# Shaping a minibinder for a staphylococcal adenylyltransferase

The target is a protein adenylyltransferase from Staphylococcus, or possibly one domain of it: MKYKATFQDEYLIDSNLLGAKTIDELERLEKVAFYFAEGLMEAEGYDFLFPLTISSIKLLHKKLFEKIYSFAGEFRDVSLMKENTHFCEPQYINTHINKLIENFILENEWSDIKIAAEKLTYYKTELNMIHPFREGNGRTIRLIIKEIAKLKGYEWRTDLLDRESYLEAMRESSWNEDALIKIFDDTLFLS

The starting design is a 63-residue minibinder: MLDEVKKAINSSPSSRSRKRRALKAAKALEEYFKDTDNPEIEKFLLQMFEDFLKKVIGIDFDF

Folding the sequences together gives this model.
Amino acid sequence: MKYKATFQDEYLIDSNLLGAKTIDELERLEKVAFYFAEGLMEAEGYDFLFPLTISSIKLLHKKLFEKIYSFAGEFRDVSLMKENTHFCEPQYINTHINKLIENFILENEWSDIKIAAEKLTYYKTELNMIHPFREGNGRTIRLIIKEIAKLKGYEWRTDLLDRESYLEAMRESSWNEDALIKIFDDTLFLS
Amino acid sequence: MLDEVKKAINSSPSSRSRKRRALKAAKALEEYFKDTDNPEIEKFLLQMFEDFLKKVIGIDFDF
């Protein structure tokens, strides 16, 4: 389904710091600006992200989007829906992220790629269903998952992803994680 | 203008992976600039690129 939240496009245009006047222009500019922001993050490194906390997750989003959106680093205060998926209600975002963080703190070593694939699928799916930001959730969550994998001794080669099968696996992950687990199994490597 | 910054990137002591990333960023800017005629946006993107070059490549380039 291609429908966005009723006022999402207007909000993004009103909140963008790039000077875009249309959603198509914003999409083009955002790609370029994000490419710079991601490169700056890679050069700075991700030490600040761990130990994982609500504050470190917000800081990651802020560092990525602070030149792009005025809401960078802030959890949303409105409901969002994409296609037939109702994301976490705003008043529960903190609680659900804290539970996910508690689960992560209790993780042992991930002894092989199969276990890592299952665990990363769990964390990615849970974060995707929380969807804590107004925009930039996919890109922020992808980086969190890459850094979690790295902390556990794995490299997630996102350059090996087939776009169509990845998007389909992501869509299915809310009710069937098998396709996403297979994608991680095929794209994770020991560091 | 971007030809000169590409030379500076290539001459820098930065890693091959960082140079490749910076050269891709330069190419993305060139493609965007072909389709835009908005000096405010161009200035903003060039300022972002200056910050990127300083922090990623270690060069101070003035556009």
């Amino acid at each position: 389904m291609k429908y966005k939240a009723t006022f999402q496009d207007e909000y993004l245009i009103d909140s963008n710091l790039l000077g875009a006047k249309t959603i198509d222009e914003l999409e083009r500019l955002e790609k370029v600006a994000f490419y710079f922001a991601e490169g700056l993050m890679e050069a700075e490194g991700y030490d600040f992200l761990f130990p994982l906390t609500i504050s470190s997750i917000k800081l990651l989003h802020k560092k990525l989007f602070e030149k792009i959106y005025s809401f960078a680093g802030e959890f949303r205060d409105v409901s969002l829906m994409k296609e037939n998926t109702h994301f976490c209600e705003p008043q529960y975002i903190n609680t659900h992220i804290n539970k996910l963080i508690e689960n992560f703190i209790l993780e042992n070593e991930w002894s092989d790629i199969k276990i890592a694939a299952e665990k990363l699928t769990y964390y990615k799916t849970e974060l995707n269903m929380i969807h804590p930001f107004r925009e930039g959730n996919g890109r922020t969550i992808r980086l969190i998952i890459k850094e979690i994998a790295k902390l556990k001794g794995y490299e997630w080669r996102t350059d090996l992803l087939d776009r169509e099968s990845y998007l389909e696996a992501m869509r299915e992950s809310s009710w069937n994680e098998d396709a996403l687990i297979k994608i991680f199994d095929d794209t994770l490597f020991l560091s | 203008m971007l030809d000169e910054v590409k030379k500076a990137i290539n001459s820098s002591p930065s890693s091959r992976s960082r140079k490749r990333r910076a050269l891709k960023a330069a190419k993305a800017l060139e493609e965007y600039f072909k389709d835009t005629d908005n000096p405010e946006i161009e200035k903003f993107l060039l300022q972002m690129f200056e910050d990127f070059l300083k922090k990623v490549i270690g060069i101070d380039f003035d556009f």

The binder's second and third helices lie across a mostly helical surface. There the target offers the nonpolar side chains of Leu29, Val32, Tyr35, Phe36 and Leu40, with charged residues such as Arg28, Glu38, Glu42 and Lys67 around them.

Every structure here, and every gain or loss, is a computational estimate rather than a measurement. Each step makes one or two substitutions in the binder and is compared with the parent, the best design so far.

## Around the target's Leu29 and Phe36

What happens on changing lysine 24 to leucine and isoleucine 41 to arginine? The design is more likely to bind, by the model, and becomes the parent. Position 24 gives up its steady contact with the target's Tyr35. The arginine still rests against the target's Leu29, as the isoleucine did, and also reaches the target's loop at Gly19. That reach may help, but the two substitutions cannot be judged separately.

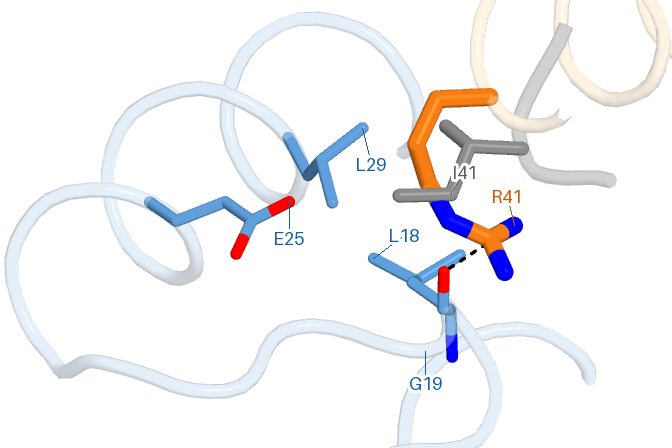
Isoleucine 41 to arginine near the target's Leu18, Gly19, Glu25 and Leu29, with the old side chain gray, the new one orange and target residues blue. Here and below, any dashes link polar atoms that lie close in one sampled model; the discussion ignores those that don't recur across predictions.

How does the design fare with leucine 29 to isoleucine and methionine 48 to threonine? It is expected to be a weaker binder, so the parent stays. Both positions still touch the target's Phe36, but the short threonine misses the target's Ala33 and Lys67, which methionine reached. The binder's third helix also loses contacts with the target's Leu18, Gly19 and Leu29, suggesting a looser fit.

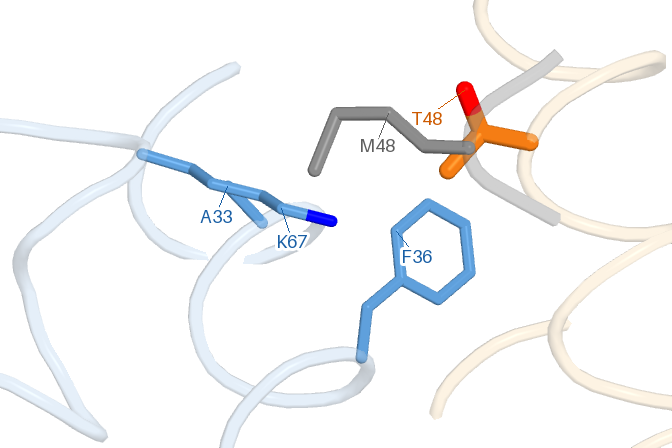
Methionine 48 to threonine beside the target's Ala33, Phe36 and Lys67.

What comes of phenylalanine 49 to valine? Binding becomes far less likely, by the model, and the binder can no longer be placed with confidence. In the parent, this ring lies against the target's Phe36. A small, branched valine probably cannot fill the same space.

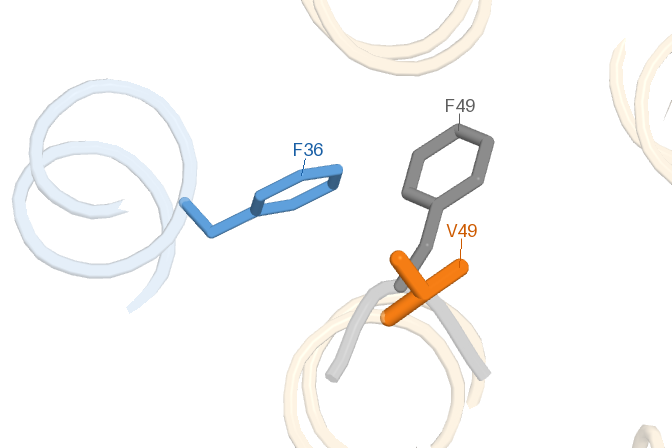
Phenylalanine 49 to valine next to the target's Phe36.

And if we change glutamate 31 to aspartate and methionine 48 to glutamate? A much stronger binder is expected, and both substitutions carry forward. Position 31 has no steady target contact before or after. The new Glu48 lets go of the target's Ala33, stays against its Phe36 and forms a salt bridge with its Lys67, which the binder's Asp51 previously held. Glutamate seems suited to a spot between a ring and a positive charge, though an indirect effect of position 31 remains possible.

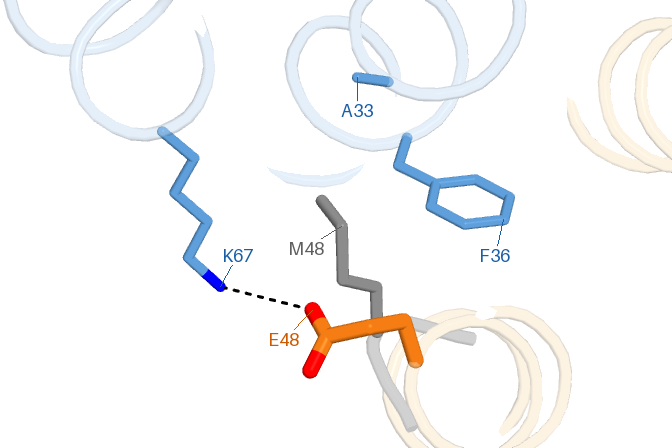
Methionine 48 to glutamate with the target's Ala33, Phe36 and Lys67.

How does phenylalanine 49 to leucine turn out? The design is far less likely to bind, by the model, and is set aside. Leucine still touches the target's Phe36, so the contacts alone do not explain the drop. Taken with the valine result, it suggests that this position needs the size or flat shape of a ring.

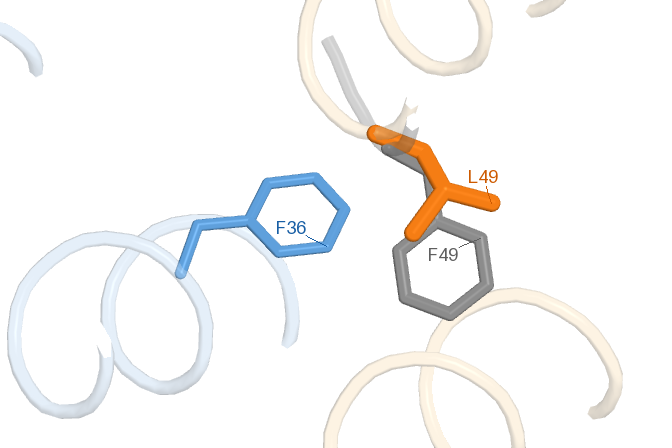
Phenylalanine 49 to leucine beside the target's Phe36.

What do alanine 28 to aspartate and glutamate 48 to leucine do together? They give what is expected to be a much weaker binder, and neither is kept. The aspartate gains a salt bridge with the target's Lys31 but loses alanine's contact with the target's Tyr35. The leucine touches the target's Phe36 and Lys67 but cannot pair with the lysine's charge. A new salt bridge, then, does not guarantee a better prediction.

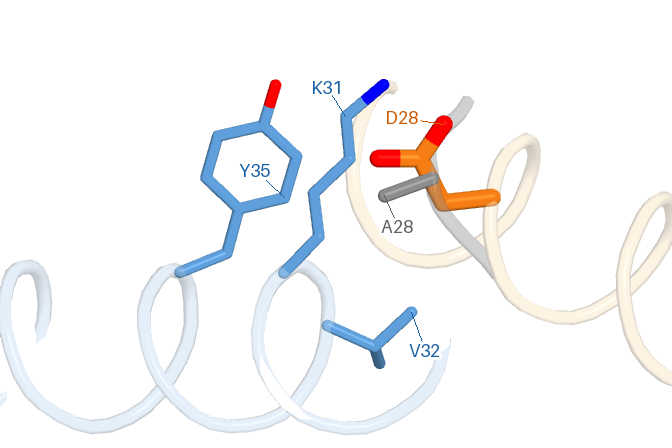
Alanine 28 to aspartate among the target's Lys31, Val32 and Tyr35.

## Along the target's helix, from Val32 to Ala43

What does the extra carbon of valine 56 to isoleucine do? It makes binding less likely, by the model, and valine stays. The side chain's contact moves from the target's Leu40 to its Gly39. Valine may simply fit better against the leucine.

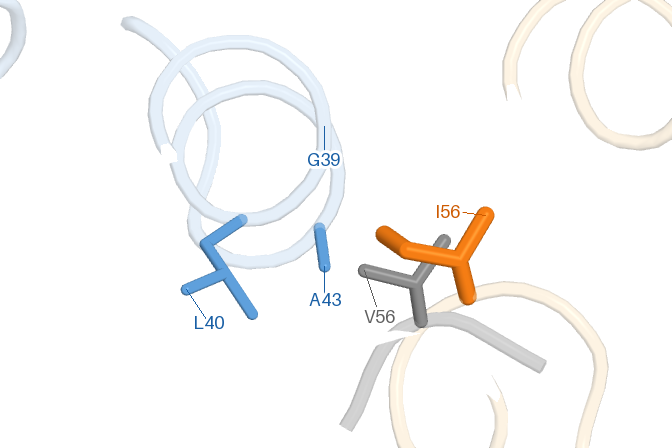
Valine 56 to isoleucine near the target's Gly39, Leu40 and Ala43.

Where do arginine 18 to glutamate and glutamate 48 to histidine leave the design? It is expected to be a far weaker binder than the parent, which stands. Position 18 loses its contact with the target's Ala43. Histidine remains against the target's Phe36 but makes no salt bridge with its Lys67, and the binder's Arg21 loses a bridge to the target's Glu42. Either substitution could be responsible.

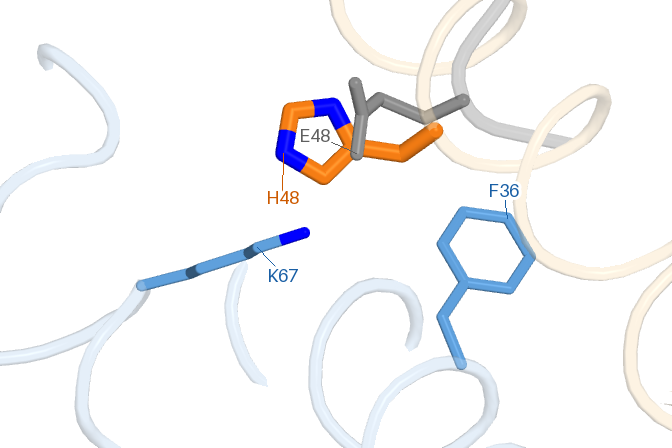
Glutamate 48 to histidine beside the target's Phe36 and Lys67.

Now take alanine 28 to glutamine and leucine 29 to phenylalanine: what follows? By the model, this variant is much less likely to bind, and it is dropped. Glutamine keeps alanine's contact with the target's Tyr35 but loses the one with its Val32. The binder's Leu29 only grazed that valine, whereas the new ring meets the target's Phe36. Enlarging two neighbors may crowd a place where the helices sit close together.

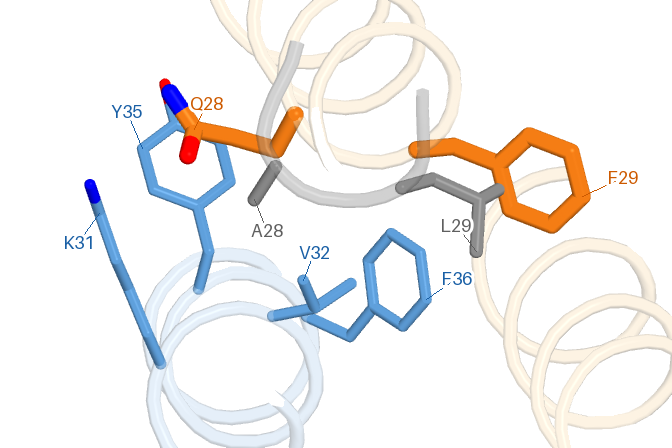
Alanine 28 to glutamine and leucine 29 to phenylalanine, facing the target's Lys31, Val32, Tyr35 and Phe36.

What is the effect of glutamate 48 to leucine with valine 56 to phenylalanine? The expectation is a much weaker binder, so the parent is unchanged. Position 48 loses its salt bridge with the target's Lys67, although the binder's Asp51 takes it over. The ring at 56 touches the target's Gly39 and Ala43 in place of its Leu40. Both larger residues tried at 56 thus give up that leucine, though here the cost may be shared with position 48.

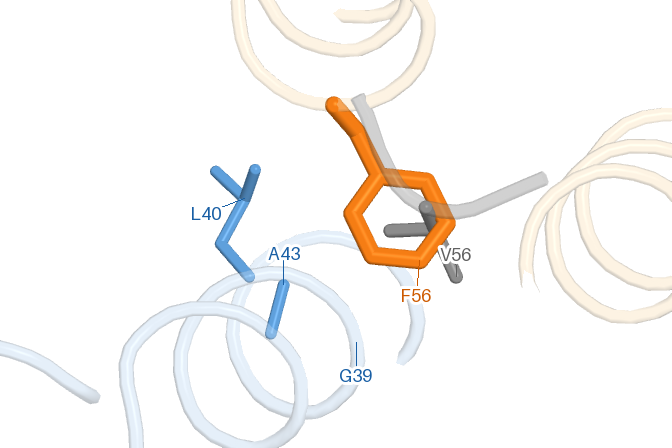
Valine 56 to phenylalanine near the target's Gly39, Leu40 and Ala43.

What about arginine 18 to tryptophan on its own? The design is far less likely to bind, by the model, and arginine remains. Tryptophan keeps the contact with the target's Ala43 and adds one with its Glu42, so lost packing is not the explanation. A flexible, positive side chain may suit this acidic neighborhood better, which would also fit the glutamate tried here earlier.

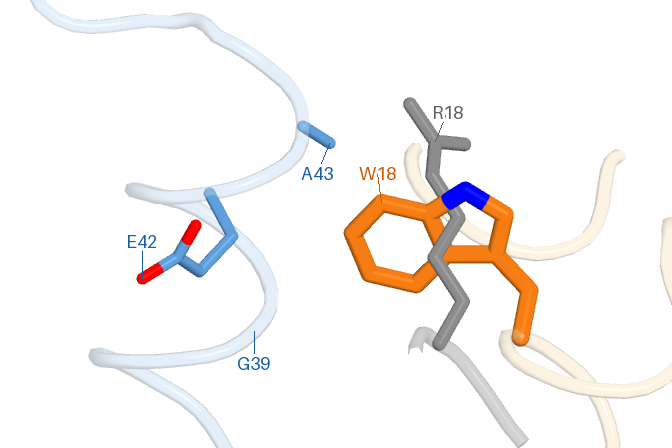
Arginine 18 to tryptophan by the target's Gly39, Glu42 and Ala43.

## The binder's second helix and what it faces

How does the design respond to serine 17 to glutamate? It is expected to be a stronger binder and takes over as the parent. Serine had no steady target contact, while glutamate forms a salt bridge with the target's Lys146. The neighboring binder residue Arg16 now pairs with the target's Glu155 and lies against its Arg157. These gains appear to outweigh the new glutamate's closeness to the target's Glu42 and Glu155, as well as several lost contacts, including the bridge from the binder's Glu48 to the target's Lys67.

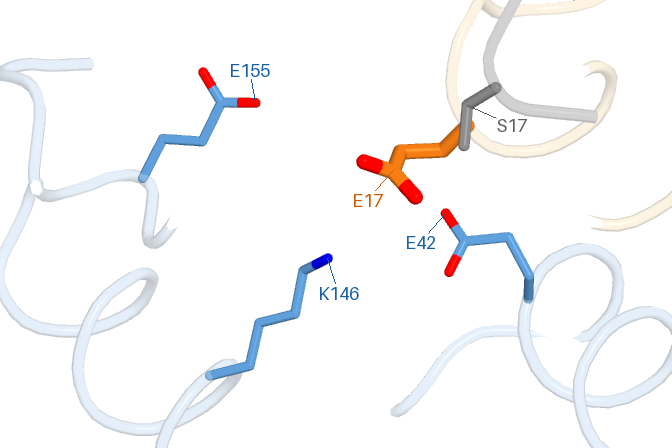
Serine 17 to glutamate among the target's Glu42, Lys146 and Glu155.

What results from aspartate 35 to asparagine? Binding is much less likely, by the model, and no reliable binding arrangement emerges, so aspartate stays. In the parent it sits against the target's Arg28. Asparagine has nearly the same shape but no charge, which suggests that the charge matters, either in attracting the arginine or in steadying the binder's own structure.

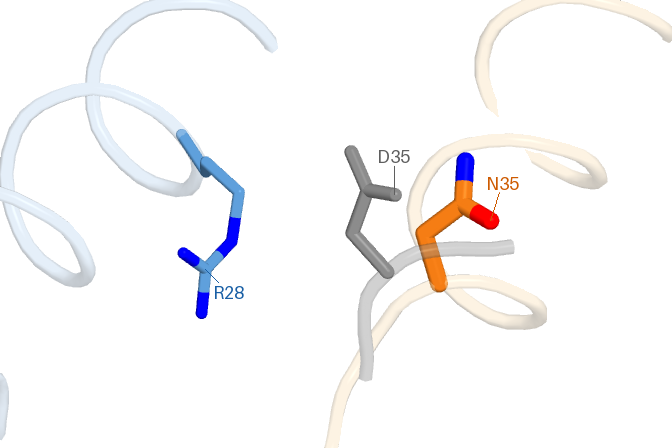
Aspartate 35 to asparagine near the target's Arg28, with the variant laid onto the parent's pose.

Returning to position 17, what does glutamate 17 to tyrosine bring? The variant is expected to be a much weaker binder and is not kept. Tyrosine removes the like-charge encounters and hydrogen-bonds to the target's Glu42. However, the bridge to the target's Lys146 disappears, along with the binder's Arg16 contacts to the target's Glu155 and Arg157. Neither serine nor tyrosine supports that network, so it probably depends on the acid.

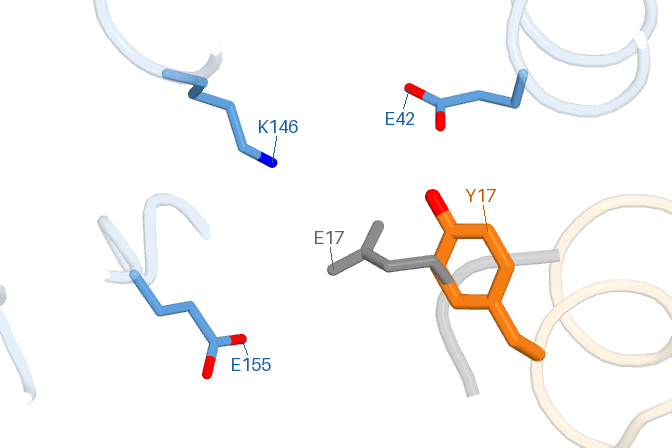
Glutamate 17 to tyrosine with the target's Glu42, Lys146 and Glu155.

How do arginine 21 to tyrosine and leucine 45 to glutamine play out? The model makes binding far less likely and finds no convincing placement, so both are discarded. The arginine lay along the target's Glu38, Gly39 and Glu42, forming a salt bridge with Glu38, while the leucine only brushed the target's Leu29, Val32 and Phe36. A rigid ring may not fit at 21, or a polar group at 45 may disturb the nonpolar packing.

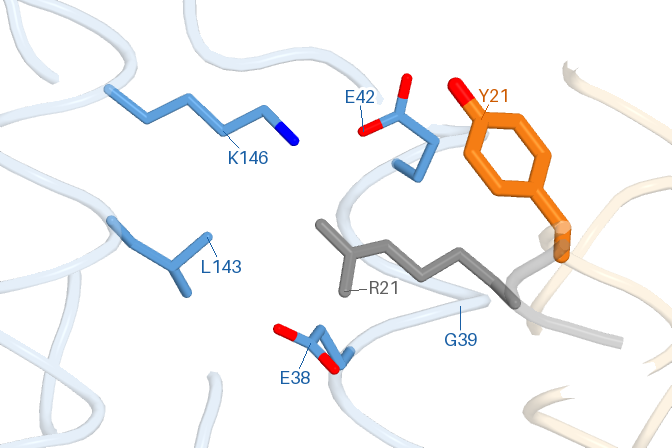
Arginine 21 to tyrosine, laid onto the parent's pose, near the target's Glu38, Gly39, Glu42, Leu143 and Lys146.

What changes with tyrosine 32 to tryptophan? A far weaker binder is expected, and tyrosine stays. The larger ring still meets the target's Arg28 and Leu29 but loses its Val32. Farther away, the binder's Arg16 leaves the target's Glu155 and Arg157 while other salt bridges form, hinting that the extra bulk shifts the whole helix.

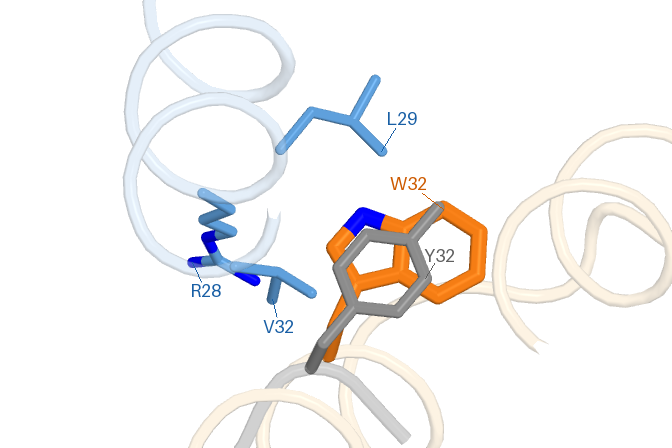
Tyrosine 32 to tryptophan against the target's Arg28, Leu29 and Val32.

And what of arginine 21 to leucine? The design is more likely to bind, by the model, and the substitution is kept. Leucine covers the target's Glu38, Gly39 and Glu42 as arginine did. It gives up the salt bridge to Glu38 but also removes a positive charge from beside the target's Lys146. Compact nonpolar packing may be worth more here than that bridge, even though new like-charge encounters appear nearby.

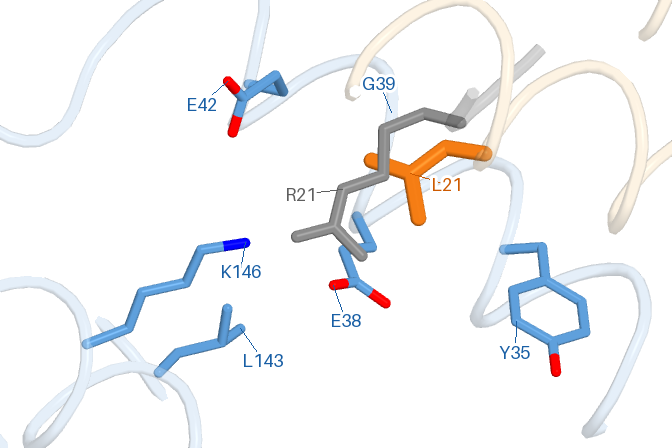
Arginine 21 to leucine among the target's Tyr35, Glu38, Gly39, Glu42, Leu143 and Lys146.

## What this target wants

That last variant is the best overall: MLDEVKKAINSSPSSRERKRLALLAAKALEDYFKDTDNPEREKFLLQEFEDFLKKVIGIDFDF

It differs from the start by Glu17, Leu21, Leu24, Asp31, Arg41 and Glu48. It is expected to be a much stronger binder than the starting design, and its interface is predicted with confidence.

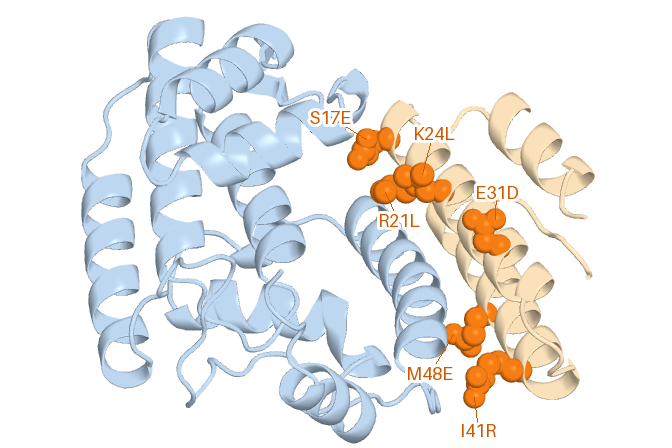
The final complex, with the target pale blue, the binder pale orange and the side chains that differ from the start as orange spheres.

The predictions favor a closely fitted nonpolar center. The binder's Ala25, Leu29, Phe49 and Phe52 gather around the target's Phe36, and smaller aliphatic residues at 49 fare poorly. They also favor the binder's Tyr32 against the target's Arg28 and Leu29, its Val56 against the target's Leu40, and its Leu21 over the target's Gly39. The binder's small Ala28 seems to suit the target's Val32 and Tyr35, though it is only ever changed alongside another residue.

Around that center, the predictions favor well-placed charges. The binder's Glu17 pairs with the target's Lys146, its Arg16 with the target's Glu155, its Arg41 with the target's Glu25, and its Glu48 with the target's Lys67, although the evidence for 41 and 48 comes from paired substitutions. Arginine at binder position 18 and aspartate at 35 also appear worth keeping.

The changes to avoid, by the model, are shrinking the ring at binder position 49, enlarging 32 or 56, putting a bulky ring at 17 or 18, and removing the negative charge at 17 or 35.